A tyrosine at the end of a helix, beside an exposed strand, marks this site on the target, a bacterial SGNH hydrolase-type esterase domain-containing protein. A 64-residue minibinder meets the site mainly through two strands and a helix.

Target: MVPLVGNYLRSVFTQSKRRYEIISIPSSSTLSWAQEHGLRDAVYRYDPQVILISLGSNELFDPNPNRRAAAIRQIVSETRGRPCLWVGPPAWKKDKGFLQVLRENMGHCRYFDSTQLKLERMADGRHPSWNGSYHWAEAVWKELGGTEPLPTGQGKPSSP

Starting binder: DDNFIMDFDPDGNSMEIVYRKDGTATVIFIDKDGTVTRREIRAKTLRDALRRADELREEWEREQ

In silico complex, binder last:
């Protein structure tokens, strides 16, 4: 569930008084974003200084991930050379090569390997818990060069 | 599952949009204090949804 990472990043940007735009398309993929030219349109409209991309969870276990390479490269090219970080999905088990295809097709974008994090997960063993999402967002924020700490427990229900 | 686009401008109001396959979208405006205002729109493409959202943001900012 990507919104949990976004919730923490949203709070950091609000506390830092930074302007941001977030565009979410539920059930989207590298193919659908490429076909719709979604990133191109967003970059043209908002002229962002930094681009954060979080795609891939819906296609993580694709048995033929090489078919996604062109779409990934198109999305990267649509950033038009702006600083960008692609946050890789935090696979809970070994994928079938999709993460390698992502890593190999980043161009100028930096790749954030979320599999290096020990994320607390919900009972299903798949989705990050609230604490897992907090630690995931903290790691992403550090990679962006952030110096402000994430608020403790942000986005978590009022229980310890 | 989502793309995020961030702009580190110290001035300005933020926006979030959730665009769905059926052409509906929820647009959220966030002021500097963190106060949230929500609007629901329809658009046949993401491009049109972003344009509509910006028009609504301008109207919202005039009302501030």
């Amino acid at each position: 569930m990507v919104p949990l990472v976004g919730n923490y990043l949203r709070s950091v940007f609000t506390q830092s008084k930074r302007r941001y735009e977030i565009i979410s398309i539920p059930s989207s993929s590298t193919l659908s974003w490429a076909q719709e030219h979604g990133l191109r349109d967003a970059v043209y409209r908002y002229d962002p200084q930094v681009i954060l991309i979080s795609l891939g969870s819906n296609e993580l276990f694709d048995p033929n991930p090489n078919r996604r390479a062109a779409a990934i490269r198109q999305i990267v090219s649509e950033t038009r050379g702006r600083p960008c970080l692609w946050v890789g999905p935090p696979a809970w088990k070994k994928d079938k090569g999709f993460l390698q295809v992502l890593r190999e097709n980043m161009g100028h974008c930096r790749y954030f390997d979320s599999t290096q994090l020990k994320l607390e997960r919900m009972a299903d063993g798949r989705h990050p818990s609230w604490n897992g999402s907090y630690h995931w967002a903290e790691a992403v924020w550090k990679e962006l060069g952030g110096t402000e700490p994430l608020p403790t427990g942000q986005g978590k229900p009022s229980s310890p | 599952d989502d793309n995020f686009i961030m702009d580190f401008d110290p001035d300005g109001n933020s926006m979030e949009i959730v665009y769905r396959k059926d052409g509906t979208a929820t647009v959220i405006f966030i002021d500097k204090d963190g106060t949230v205002t929500r609007r629901e729109i329809r658009a046949k493409t993401l491009r049109d949804a972003l344009r509509r959202a910006d028009e609504l943001r301008e109207e919202w900012e005039r009302e501030q």

All effects described here derive from computed structures scored at the interface, and none is measured. Each round applies swaps to the parent, the best binder so far.

## Round 1: N13Y + D54W

Binder loop residue N13 only grazes target R19, while D54, on the helix, forms a salt bridge with target R45 and a hydrogen bond with the tyrosine, Y46. The variant is a far poorer predicted binder. W54 still rests against both partners but loses both polar bonds, a likely cost since Y13 remains peripheral.

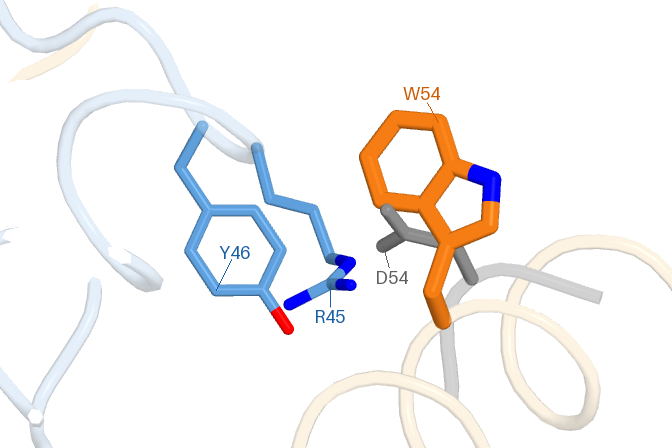
D54W beside target R45 and Y46, with the old side chain gray, the new one orange and target residues blue. These views use one predicted model apiece and draw its polar contacts as dashes; the discussion ignores those that don't recur across predictions.

## Round 2: I5R + S14D

In the first strand, I5 pairs with the backbone of target E21 and contacts target L39, A42 and P48; loop residue S14 bonds to target Y20. The result is inferior by the score. The pose shifts, and both new residues make only marginal contact. Arginine's charge probably suits the nonpolar patch badly.

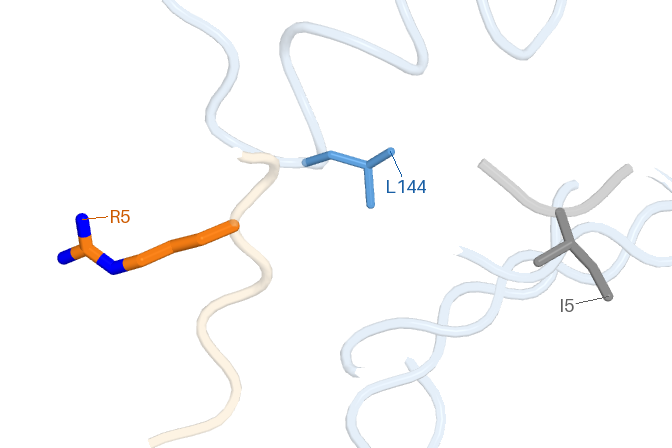
I5R near target L144, with the old binder laid onto the new pose.

## Round 3: F8I + S14T

First-strand F8 lies against target F13 and V50, and S14 against target Y20. Swapping both gives a much poorer predicted binder. T14 touches target R19 and Y20 without serine's hydrogen bond, and I8 loses the ring's hydrophobic contacts. Either loss could be responsible.

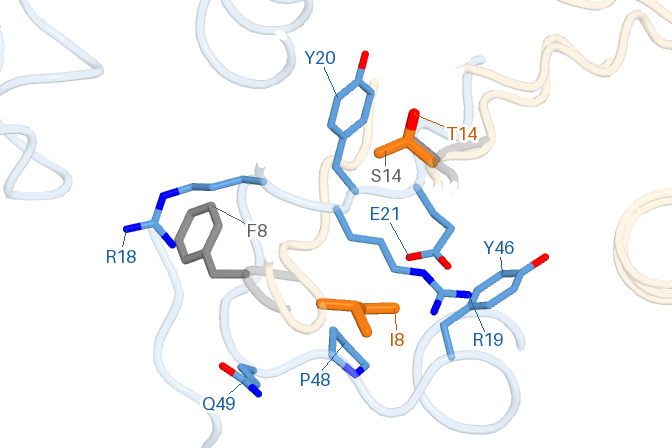
F8I and S14T with target R19, Y20 and P48.

## Round 4: D9N + D54E

D9 ends the first strand, paired with target R19, and D54 holds target R45 and Y46. By the score, the variant is level with the parent, which stays. N9 keeps the backbone bond, while E54 only brushes its partners. Either that loss is tolerable or N9 offsets it.

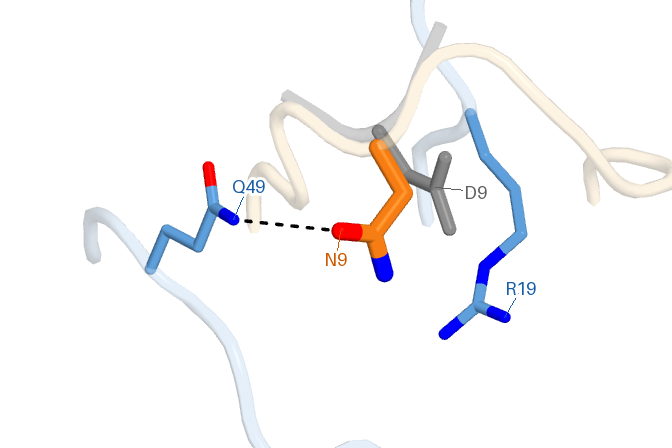
D9N with target R19 and Q49.

## Round 5: M6I + S14I

First-strand M6 contacts target F13 and L52 and pairs with target V50; S14 bonds to target Y20. This design is far inferior by the score. I14 spreads over target F13, T14, Y20 and I22, but I6 loses its packing and backbone bond, perhaps because a branched side chain lacks methionine's reach.

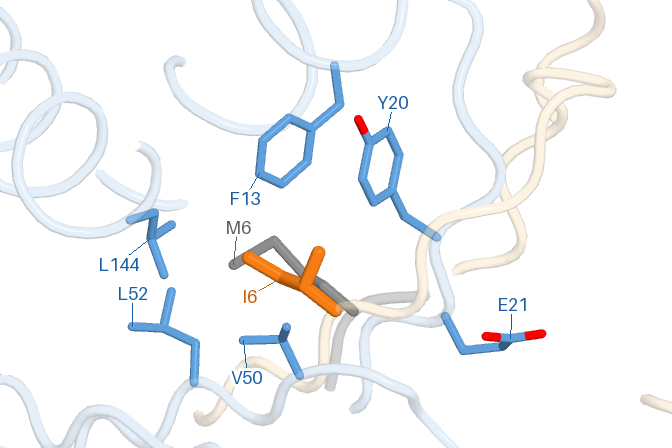
M6I with target F13, V50 and L52.

## Round 6: D2G + R51E

Near the binder's N-terminus, D2 sits loosely by target S54, while helical R51 leans on target R45. Predicted binding is essentially unchanged, and neither swap is kept. G2 gains a backbone bond to target S54, but E51 hardly engages target R45 despite their opposite charges. The effects may cancel.

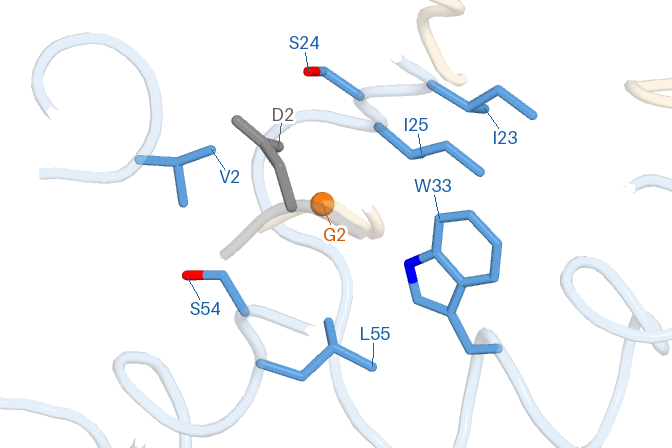
D2G with target I25, S54 and L55.

## Round 7: N3F + L50R

Loop residue N3 pairs with target I23 and touches target W33 and L55; helical L50 covers target I23, A42 and Y46. A poorer predicted binder results. F3 adds hydrophobic contacts but loses the backbone bond. R50 leaves target I23 and A42 and lies near target R45, where repulsion is likely.

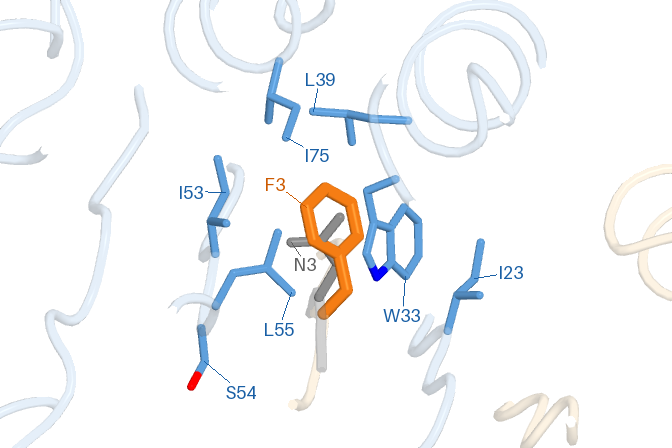
N3F among target W33, L39, I53, L55 and I75.

## Round 8: D54P + R57Y

On the binder helix, D54 bonds to target R45 and Y46, and R57 forms a salt bridge with target E21. The score rates the variant far inferior. P54 scarcely reaches the target, and Y57 has no stable contact. Losing both salt bridges probably matters, and proline may also strain the helix.

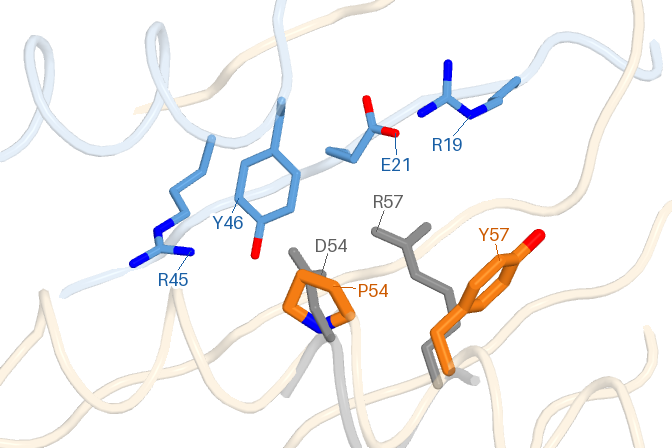
D54P and R57Y with target R19, E21, R45 and Y46.

## Round 9: D7L + I30F

First-strand D7 sits near the like-charged target E21, and third-strand I30 skims target T14 and Y20. The variant is a better predicted binder and becomes the parent.

L7 pairs with target E21 and nestles against target A42, Y46, P48 and I51, roughly where binder I5 sat, suggesting that the strand slides by two residues. F30 lies on target R10. Trading repulsion for hydrophobic packing plausibly helps, though neither swap is tested alone.

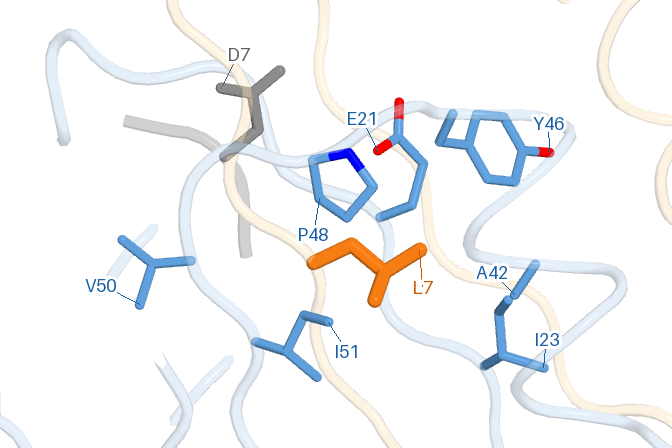
D7L with target E21, A42, Y46, P48 and I51, the old binder laid onto the new pose.

## Round 10: M6F + L50M

M6 now contacts target F13, Y20, I22 and L52, while L50 still covers target I23, A42 and Y46. The pair is inferior by the score. Both replacements keep those partners, F6 adding target L9 and R10 and M50 adding target D41. These contacts do not explain the decline, though binder N3 and D9 each lose a polar interaction.

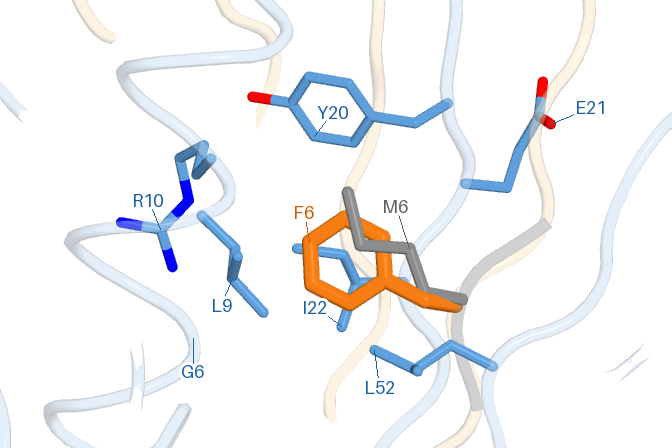
M6F with target L9, R10, Y20, I22 and L52.

## Round 11: D2Q + D9N

In this parent, D2 bonds to target S54 and S57 and touches target W136. D9 forms a salt bridge with target R19 but lies near the acidic target E21. The design is superior by the score, and both swaps carry forward.

Q2 retains only the backbone bond to target S54. N9 trades the salt bridge for hydrogen bonds to the backbone of target Y46 and Q49. An amide can donate such bonds and escapes repulsion, which may explain the gain, although Q2 could contribute.

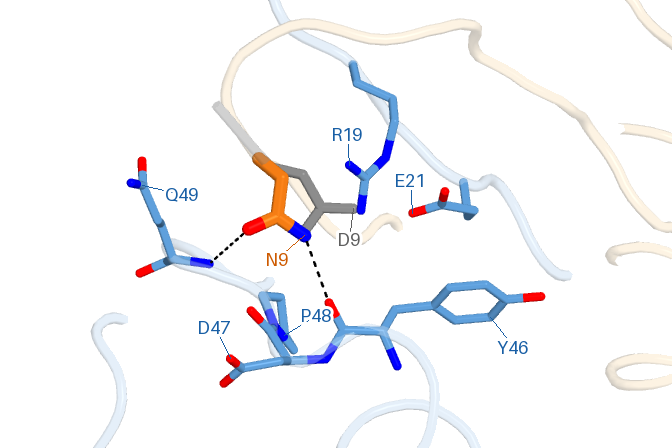
D9N with target R19, E21, Y46 and Q49.

## Round 12: I17M + R57K

Second-strand I17 pairs with target I22 and S24, and R57 bridges to target E21. The variant is a comparable predicted binder, so the parent stands. K57 loses the salt bridge, while M17 preserves the pairing, which may matter more.

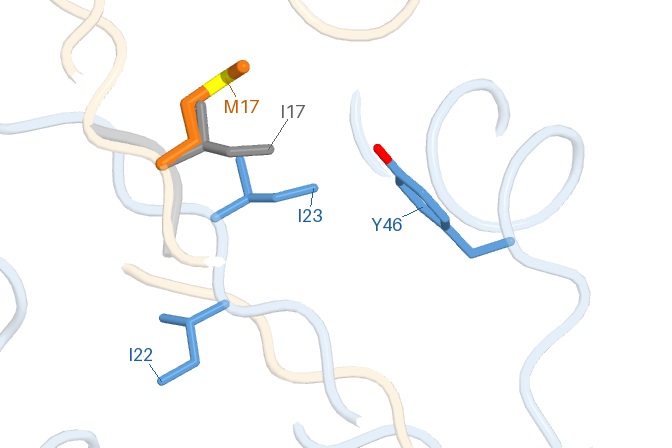
I17M with target I22, I23 and Y46.

## Round 13: I5R + E16I

I5 now sits among target I23, W33, L39 and I53, and second-strand E16 forms a salt bridge with target R10. Predicted binding is far poorer. R5 keeps its backbone bond but brings charge into a hydrophobic cluster, a likely penalty as in round 2. I16 touches target V2 and I22 but forfeits the salt bridge.

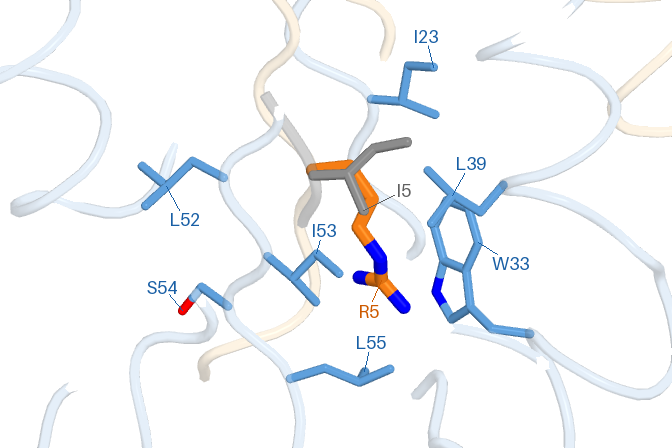
I5R among target I23, W33, L39 and I53.

## Round 14: Q2L + S14Q

Q2 bonds through its backbone to target S54, and S14 to the backbone of target Y20. The variant proves inferior by the score. L2 adds contacts with target S57, P90 and W136, while Q14 bonds to target R18 instead. Every S14 replacement loses the original bond, so serine's short reach may matter, though none is isolated.

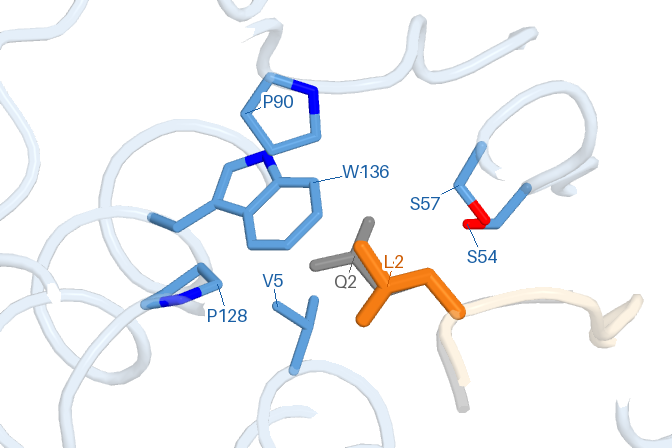
Q2L with target S54, S57, P90 and W136.

## Round 15: F8G + L46M

F8 rests on target F13, Y20 and V50, and helical L46 on target I23 and G38. The score is about even, and the parent is retained. G8 keeps the backbone bonds to target Q49 and V50. M46 reaches target I25 and W33, and binder S14 and F30 meet target F13, possibly compensating for the missing ring.

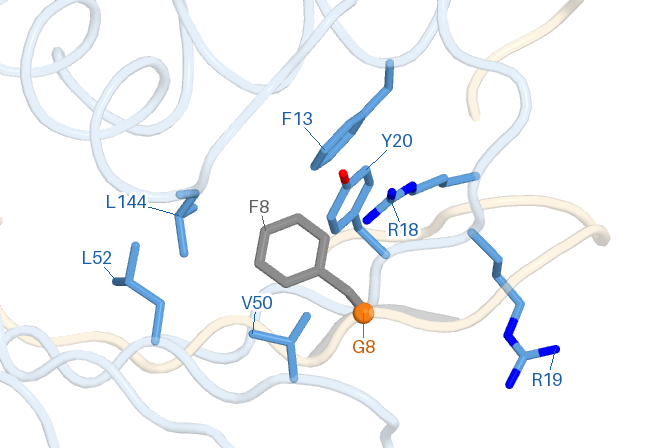
F8G with target F13, Y20 and V50.

## Round 16: I17E + R20D

In the second strand, I17 pairs with target I22 and S24, and R20 leans on target P26. This is a far poorer predicted binder. E17 stays paired but approaches target E21, probably causing repulsion, while D20 nearly loses touch with the proline.

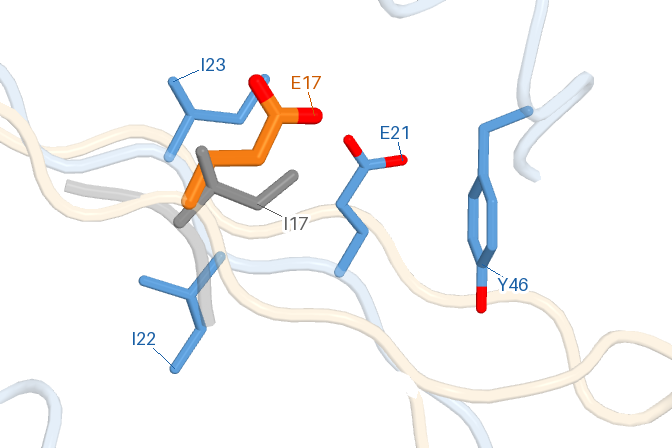
I17E with target E21, I22, I23 and Y46.

## What the predictions favor

The best design comes from round 11 and carries D2Q + D7L + D9N + I30F. It is a far better predicted binder than the start, with a confidently modelled interface.

Final binder: DQNFIMLFNPDGNSMEIVYRKDGTATVIFFDKDGTVTRREIRAKTLRDALRRADELREEWEREQ

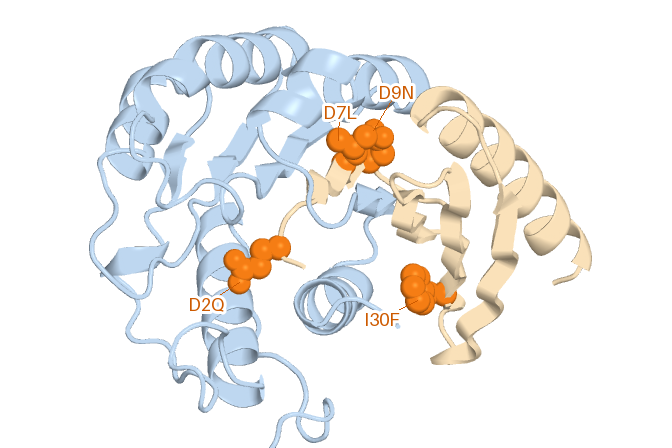
The final complex, target pale blue and binder pale orange, with side chains that differ from the start as orange spheres.

The predictions favor backbone pairing along binder positions 3 to 9 and at 15, 17 and 19, supported by hydrophobic I5, M6 and L7. They also favor a neutral amide at 9, serine at 14 and leucine at 50. Binder D54 suits target R45 and Y46, while binder E16 and F30 suit target R10. The ring at position 8 appears dispensable when other contacts compensate.

The features to avoid are positive charge at binder 5 or 50, acids facing target E21 from 7, 9 or 17, and tryptophan or proline at 54. Because all swaps come in pairs, each single-position preference remains an inference.